# Tuning a nanobody against a cupin barrel protein

The target is a Cupin 2 conserved barrel domain-containing protein from Actinomycetes.

Target sequence: MSGAPDPRRSRAEAPGHAEPWDELGTELVLDEERVKCWIETVPPGERRPAHTHRHPWVTIVLSGAFCESLTEHGELIKKASLETGRVIFNRGDDLPMRHYVRNISDRTLTMVAIELRDGKD

Starting nanobody (VHH): EVQLVESGGGLVQPGGSLRLSCAASDYISSFYDMGWYRQAPGKGREFVAAIIRNGITFYADSVKGRFTISRDNSKNTVYLQMNSLRAEDTAVYYCAADEDNGPGPAYWGQGTQVTVSS

The two are predicted to dock like this:
């Protein structure tokens, strides 16, 4: 039944890290009232800085890789295969959500992150 | 509503084996990924293993070579075969799933206890 807590959905933003990063990617390429869009590039073996999602977003995988999603403290959330051409809608049911991505493959991960803002921010 | 139900936990001696099962209320082929997590007393939940729709598997370093994740679409079930069990593997094991490869699982089971003791 739908009333039971979902541990992922009840998770509070982790304390203990300075709040420096609301940027979802490497290069901001669109900045409008309702939509922000970044290109995110992660070379092999590298990671992005931890960042906080405060809005629903779409990810489009331009060049895929194997990845880890980690908390800002380095705890593994999941491992995933981000396949070229995938379009992923993250509804944001458990915001704010803070994590970083590490590329665990031998190829560059390139994604578009499209933040969907409804004007209530 | 997506429901995930784990079974197969129990008490086992070190070096022993157990097979966990996770049955889903929706077709498992509709999820992008499914996986197993575990939580020992007083510790946070940690990733154990995942299987992606395309068949690729991932494992935590602590279980690699000992645990095998698999799925059987005809039985709508994901399995975790746990071999060479150690006391450190004692935990509640949770099945998890995500529809669309988000940064973390969207759905969680209720958990099944695995206890490894001599």

The site consists mostly of strands. Target residues L76 to E83 offer backbone hydrogen bonds and the charges of K78, K79 and E83. Nearby lie F66, R86 and a patch formed by W57, M97 and H99. The binder engages them through its framework and its complementarity-determining loops (CDRs). Numbering is sequential along each chain, not by an antibody scheme.

All structures and outcomes here are computed predictions for the interface, not measurements. Each trial is compared with the parent, the best design so far.

## Trial 1: D33N, Y59Q, D98N

Binder D98 in CDR3 forms a salt bridge with target K78, Y59 in CDR2 grazes target K79, and D33 in CDR1 has no steady partner. The variant ranks far lower and cannot be placed confidently on the target. Neutralizing D98 may contribute, though the substitutions are not tested separately.

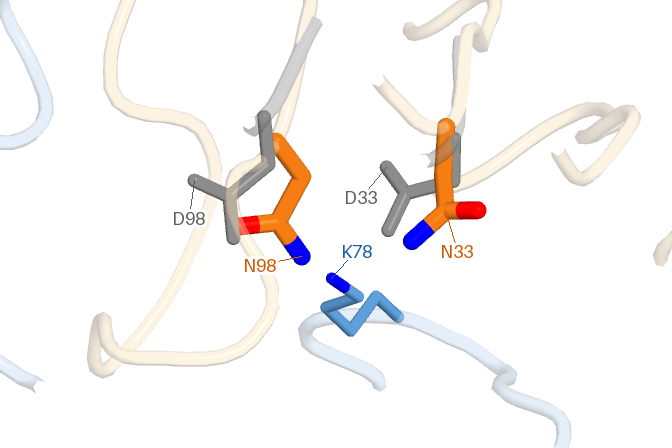
D98N and D33N near target K78, with old side chains gray, new ones orange and target residues blue. Throughout, dashed lines are the polar contacts of just the one model drawn; the text follows the consensus of the predictions, so the two can differ.

## Trial 2: F58Y

In CDR2, binder F58 rests against target F66, K79 and A80. Predicted binding is reduced, and no reliable pose emerges. Tyrosine adds only a hydroxyl, so this spot may lack room or a partner for it.

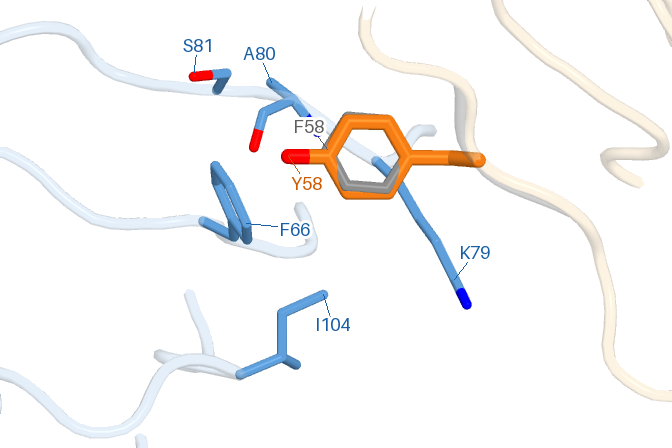
F58Y beside target F66, K79 and A80.

## Trial 3: I52V

Binder I52, also in CDR2, lies against target S81. Valine, one carbon smaller, is predicted to bind better, and this design becomes the parent.

V52 only brushes target S81 and E83, but the pose shifts. Binder Y32 gains packing with target E83, D61 pairs with target K79, and R53 escapes the like charge of target R86. Hydrogen bonds from binder Y37 to target I77 and from G102 to target K78 are lost. The benefit probably comes from this resettling.

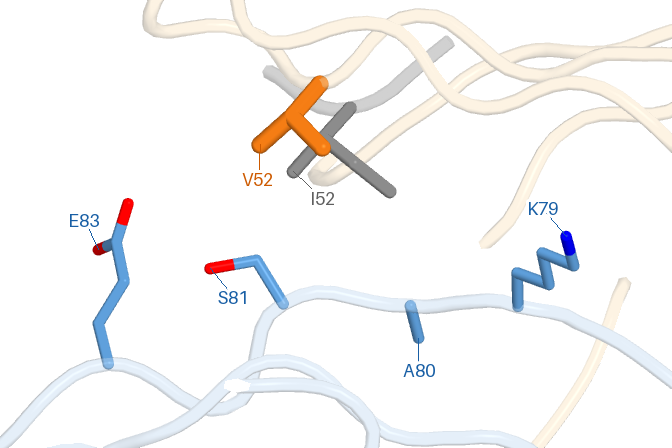
I52V near target S81 and E83.

## Trial 4: Y59V, G102K, G104N

The backbone of binder Y59 now hydrogen-bonds to target K79. In CDR3, G102 skims target I88 and N90, and G104 skims target K78. The combination is predicted to be strongly deleterious, leaving the pose uncertain. Replacing both glycines may restrict the loop, but no single cause is established.

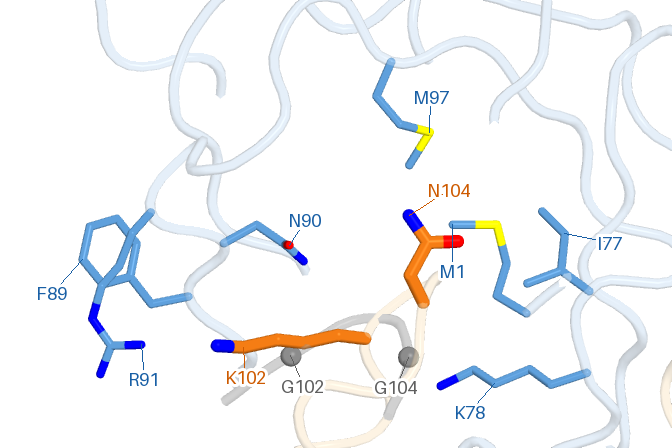
G102K and G104N near target K78, N90 and R91.

## Trial 5: Y32W, F58H, G102E

Binder Y32 in CDR1 hydrogen-bonds to the backbone of target S81 and lies against S81, E83 and R86. Binder F58 covers target F66 and K79 to S81, while G102 makes only light contact. This variant ranks far lower, without a dependable pose. Altering both aromatic contacts plausibly spoils the fit.

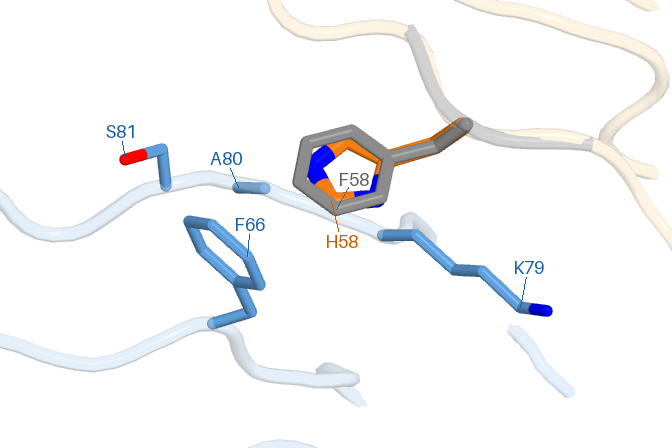
F58H beside target F66, K79, A80 and S81.

## Trial 6: Y32F, V52I, I56A

Binder Y32 and V52 both meet target S81 and E83, and I56 in CDR2 leans on target F66. Predicted binding falls sharply, and the placement is unresolved. The lost hydroxyl, the reversal of I52V and the shorter side chain at 56 could each contribute.

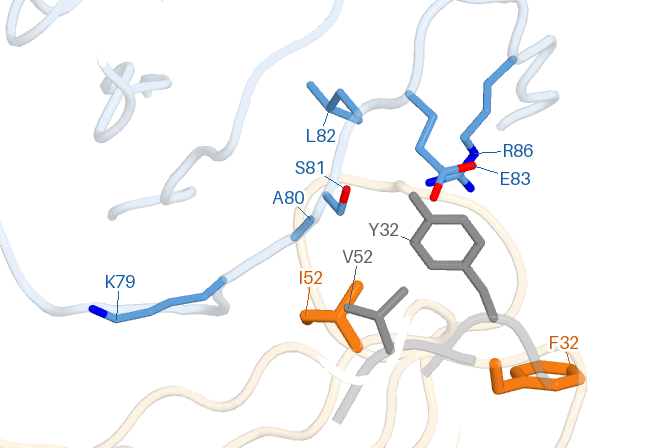
V52I and Y32F near target S81, E83 and R86.

## Trial 7: I56N

Binder I56, against target F66, becomes a polar residue of similar size. The design is predicted to bind far worse and has no trustworthy pose. An amide is probably a poor replacement for hydrocarbon against that aromatic ring.

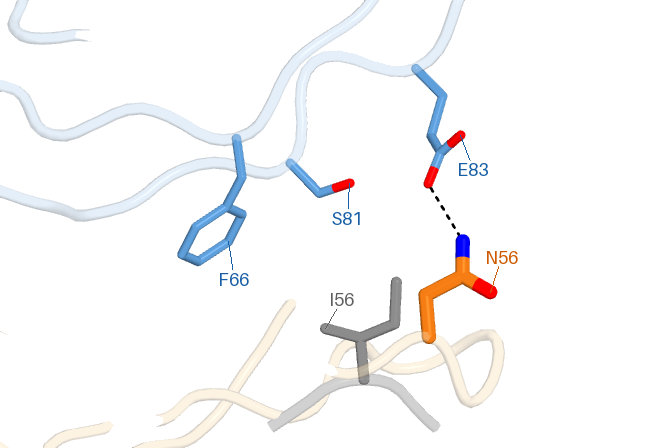
I56N near target F66, S81 and E83.

## Trial 8: Y32D, N101Y, P105E

Binder Y32 sits on target S81, E83 and R86. In CDR3, N101 lightly touches target I88 to R91, and P105 grazes target K78. The variant ranks much lower, with no clear docking. Trading the tyrosine ring for an acid near target E83 is one possible cause.

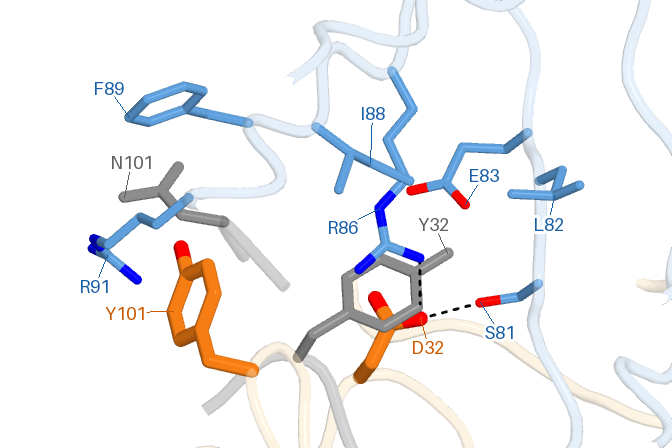
Y32D and N101Y near target E83, R86 and I88.

## Trial 9: N101D

Binder N101, loosely touching target I88 to R91, gains a negative charge. The substitution is predicted to be deleterious. D101 merely brushes target F89 and N90. Binder D98 gains packing with target K78, but D33 loses its salt bridge to that lysine, Y32 leaves target E83 and R86, and R53 again nears target R86. These indirect changes may explain the drop.

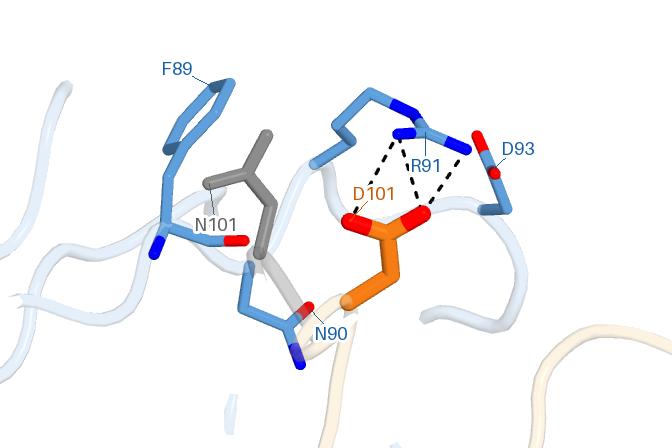
N101D near target F89, N90, R91 and D93.

## Trial 10: F58E

Glutamate replaces binder F58, which covers target F66 and K79 to S81. Predicted binding is greatly reduced, and the pose is indeterminate. The nearby lysine apparently cannot compensate for losing the ring.

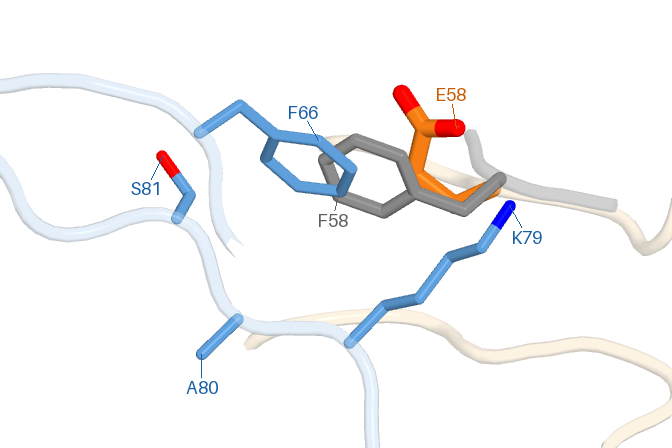
F58E beside target F66, K79, A80 and S81.

## Trial 11: D33T, I56G, N101D

Binder D33 pairs with target K78, I56 rests on target F66, and N101 skims target I88 to R91. The variant ranks far lower and cannot be reliably positioned. Removing a salt bridge and a hydrophobic contact likely adds to the cost of N101D.

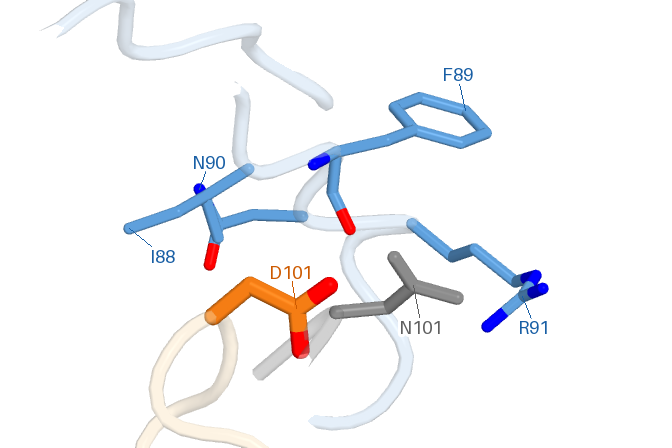
N101D near target I88, F89, N90 and R91.

## Trial 12: D33Y, N101D, G104N

Binder D33 pairs with target K78, G104 grazes that lysine, and N101 skims target I88 to R91. This design is predicted to bind far better and becomes the parent.

Y33 lies against target K78, while D101 takes over the salt bridge to it. D101 also contacts target A80 and L82 and hydrogen-bonds to the backbone of S81 and L82. Binder N104 hydrogen-bonds to target D94, Y32 to target S81 and E83, and Y37 to the backbone of target I77. Binder D61 and D98 lose their salt bridges.

Since N101D alone ranks lower, the substitutions probably cooperate: removing the acid at 33 may free the lysine for D101. None can take the credit alone.

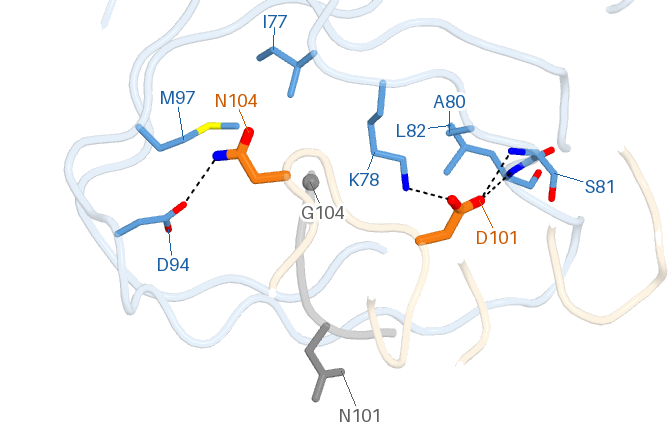
N101D and G104N near target K78, S81, L82 and D94.

## Trial 13: N54I

Binder N54 in CDR2 hydrogen-bonds to target E83. Predicted binding is essentially unchanged, and the parent stays. I54 rests against the same glutamate, suggesting that the hydrogen bond is dispensable or that packing offsets its loss.

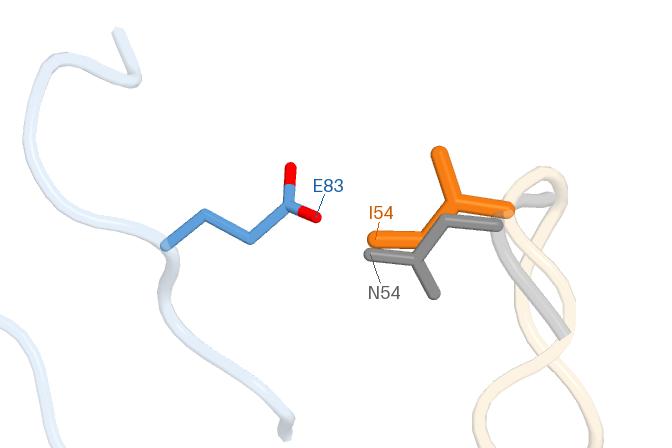
N54I beside target E83.

## Trial 14: Y32E

Binder Y32 hydrogen-bonds to target S81 and E83 and lies against E83 and R86. The variant ranks far lower. E32 forms a salt bridge with target R86, but binder D100 loses its own, and D101 switches from target K78 to R86. The new charge pairs seem a poor trade for the original network.

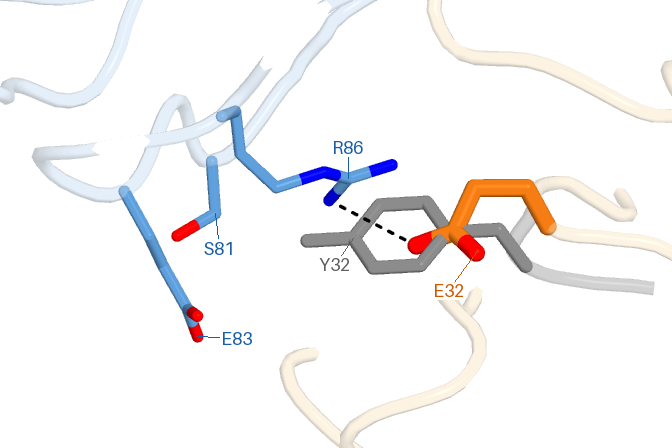
Y32E near target S81, E83 and R86.

## Trial 15: S30I, I56N, P105V

Binder S30 in CDR1 has no steady partner, I56 leans on target F66, and P105 brushes target I77 and K78. The set is predicted to be strongly deleterious. Contacts at 30 and 105 are unchanged, while N56 only grazes target F66, S81 and E83. Target K78 pairs with binder D98 instead of D101. Looser packing and this exchange may both matter.

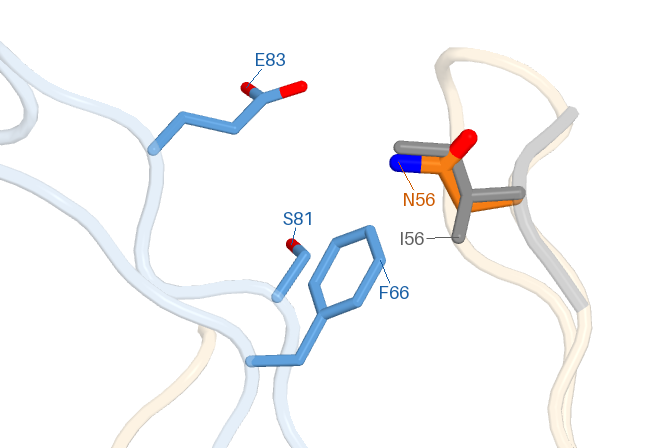
I56N beside target F66, S81 and E83.

## Trial 16: N54S, I56N, P105V

Binder N54 hydrogen-bonds to target E83, I56 meets target F66, and P105 skims target I77 and K78. The design ranks lower. S54 keeps the hydrogen bond and V105 the light contacts, while N56 rests on target F66 and bonds to S81 and E83. These additions apparently fail to offset binder Y32 losing its bond to target S81 and D101 its bridge to target K78.

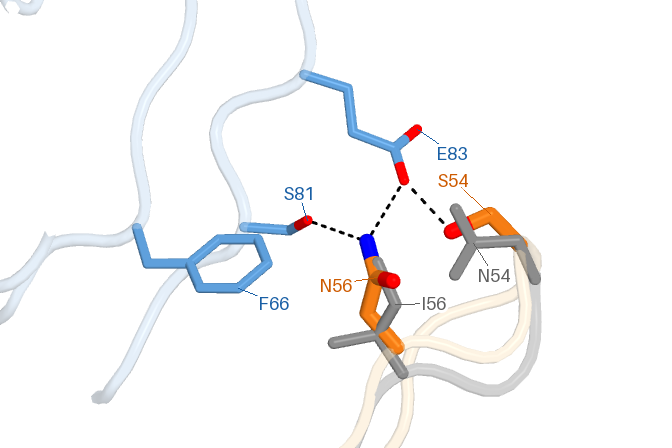
I56N and N54S near target F66, S81 and E83.

## Trial 17: I56N, P105V, A106E

Binder I56 contacts target F66, P105 grazes target I77 and K78, and A106 in CDR3 has no stable contact. Predicted binding drops steeply. N56 retains target F66 and bonds to S81, while V105 and E106 just reach target I77 and R91, respectively. Binder D101 loses its links to target K78 and S81, and Y32 its bond to S81, which may account for the decline.

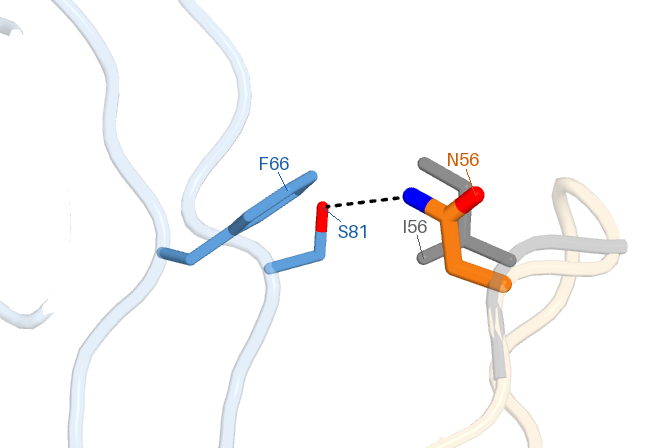
I56N beside target F66 and S81.

## Trial 18: N54S, F58L, P103F

Binder P103 in CDR3 nestles against target W57, M97 and H99, with its backbone bonded to S69. Binder N54 bonds to target E83, and F58 covers target F66 and K79 to S81. The variant is predicted to bind far worse. S54 and L58 keep their partners, but F103 lies on target S69, H99 and V101, giving up W57, M97 and the backbone bond. Proline's compact ring may fit better, although its effect is not isolated.

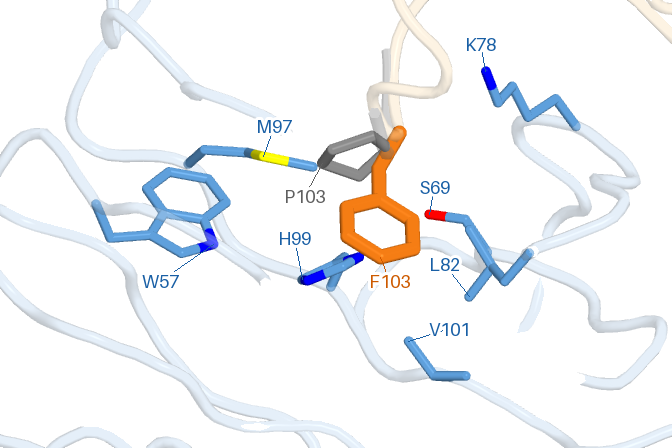
P103F among target W57, S69, M97, H99 and V101.

## Trial 19: I56N

Binder I56, still against target F66, is substituted alone in the current parent. The design ranks far lower and lacks a convincing pose. As in trial 7, this position appears to need a hydrophobic side chain.

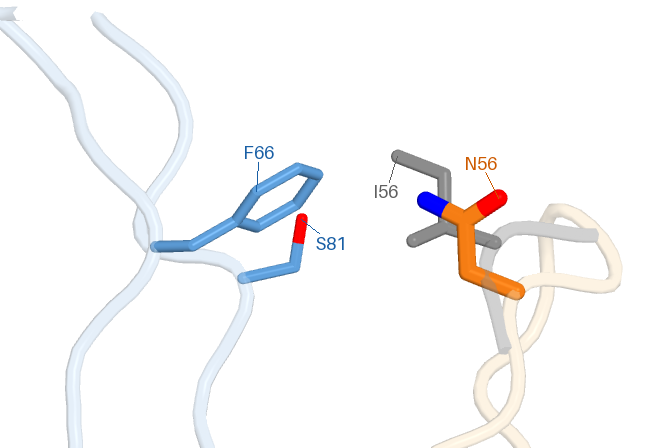
I56N near target F66 and S81.

## The final design and what this target wants

The best design comes from trial 12. It carries D33Y, I52V, N101D and G104N and ranks far higher than the start, with a moderately confident predicted interface.

Final sequence: EVQLVESGGGLVQPGGSLRLSCAASDYISSFYYMGWYRQAPGKGREFVAAIVRNGITFYADSVKGRFTISRDNSKNTVYLQMNSLRAEDTAVYYCAADEDDGPNPAYWGQGTQVTVSS

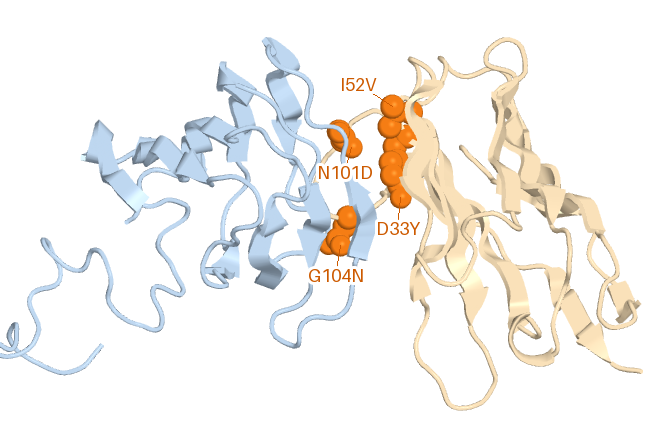
The final complex, with the target pale blue, the binder pale orange and side chains that differ from the start as orange spheres.

The predictions favor nonpolar side chains against target F66, namely binder I56 and F58, and valine over isoleucine at 52. They favor tyrosine at 32, offering both a ring and a hydroxyl around target S81, E83 and R86. Binder Y33, D101 and N104 are favored as a set, holding target K78, the S81 and L82 backbone, and D94. The best model also keeps binder P103 on the target's W57 patch, D100 paired with target R86, and framework Y37 and F47 along target L76 to K79. Binder position 54 tolerates isoleucine.

The predictions disfavor asparagine at 56, added polarity at 58, an acid at 32, and N101D without its companions. Extra hydrogen bonds or salt bridges do not improve predicted binding here when the network around binder Y32 and D101 is disturbed.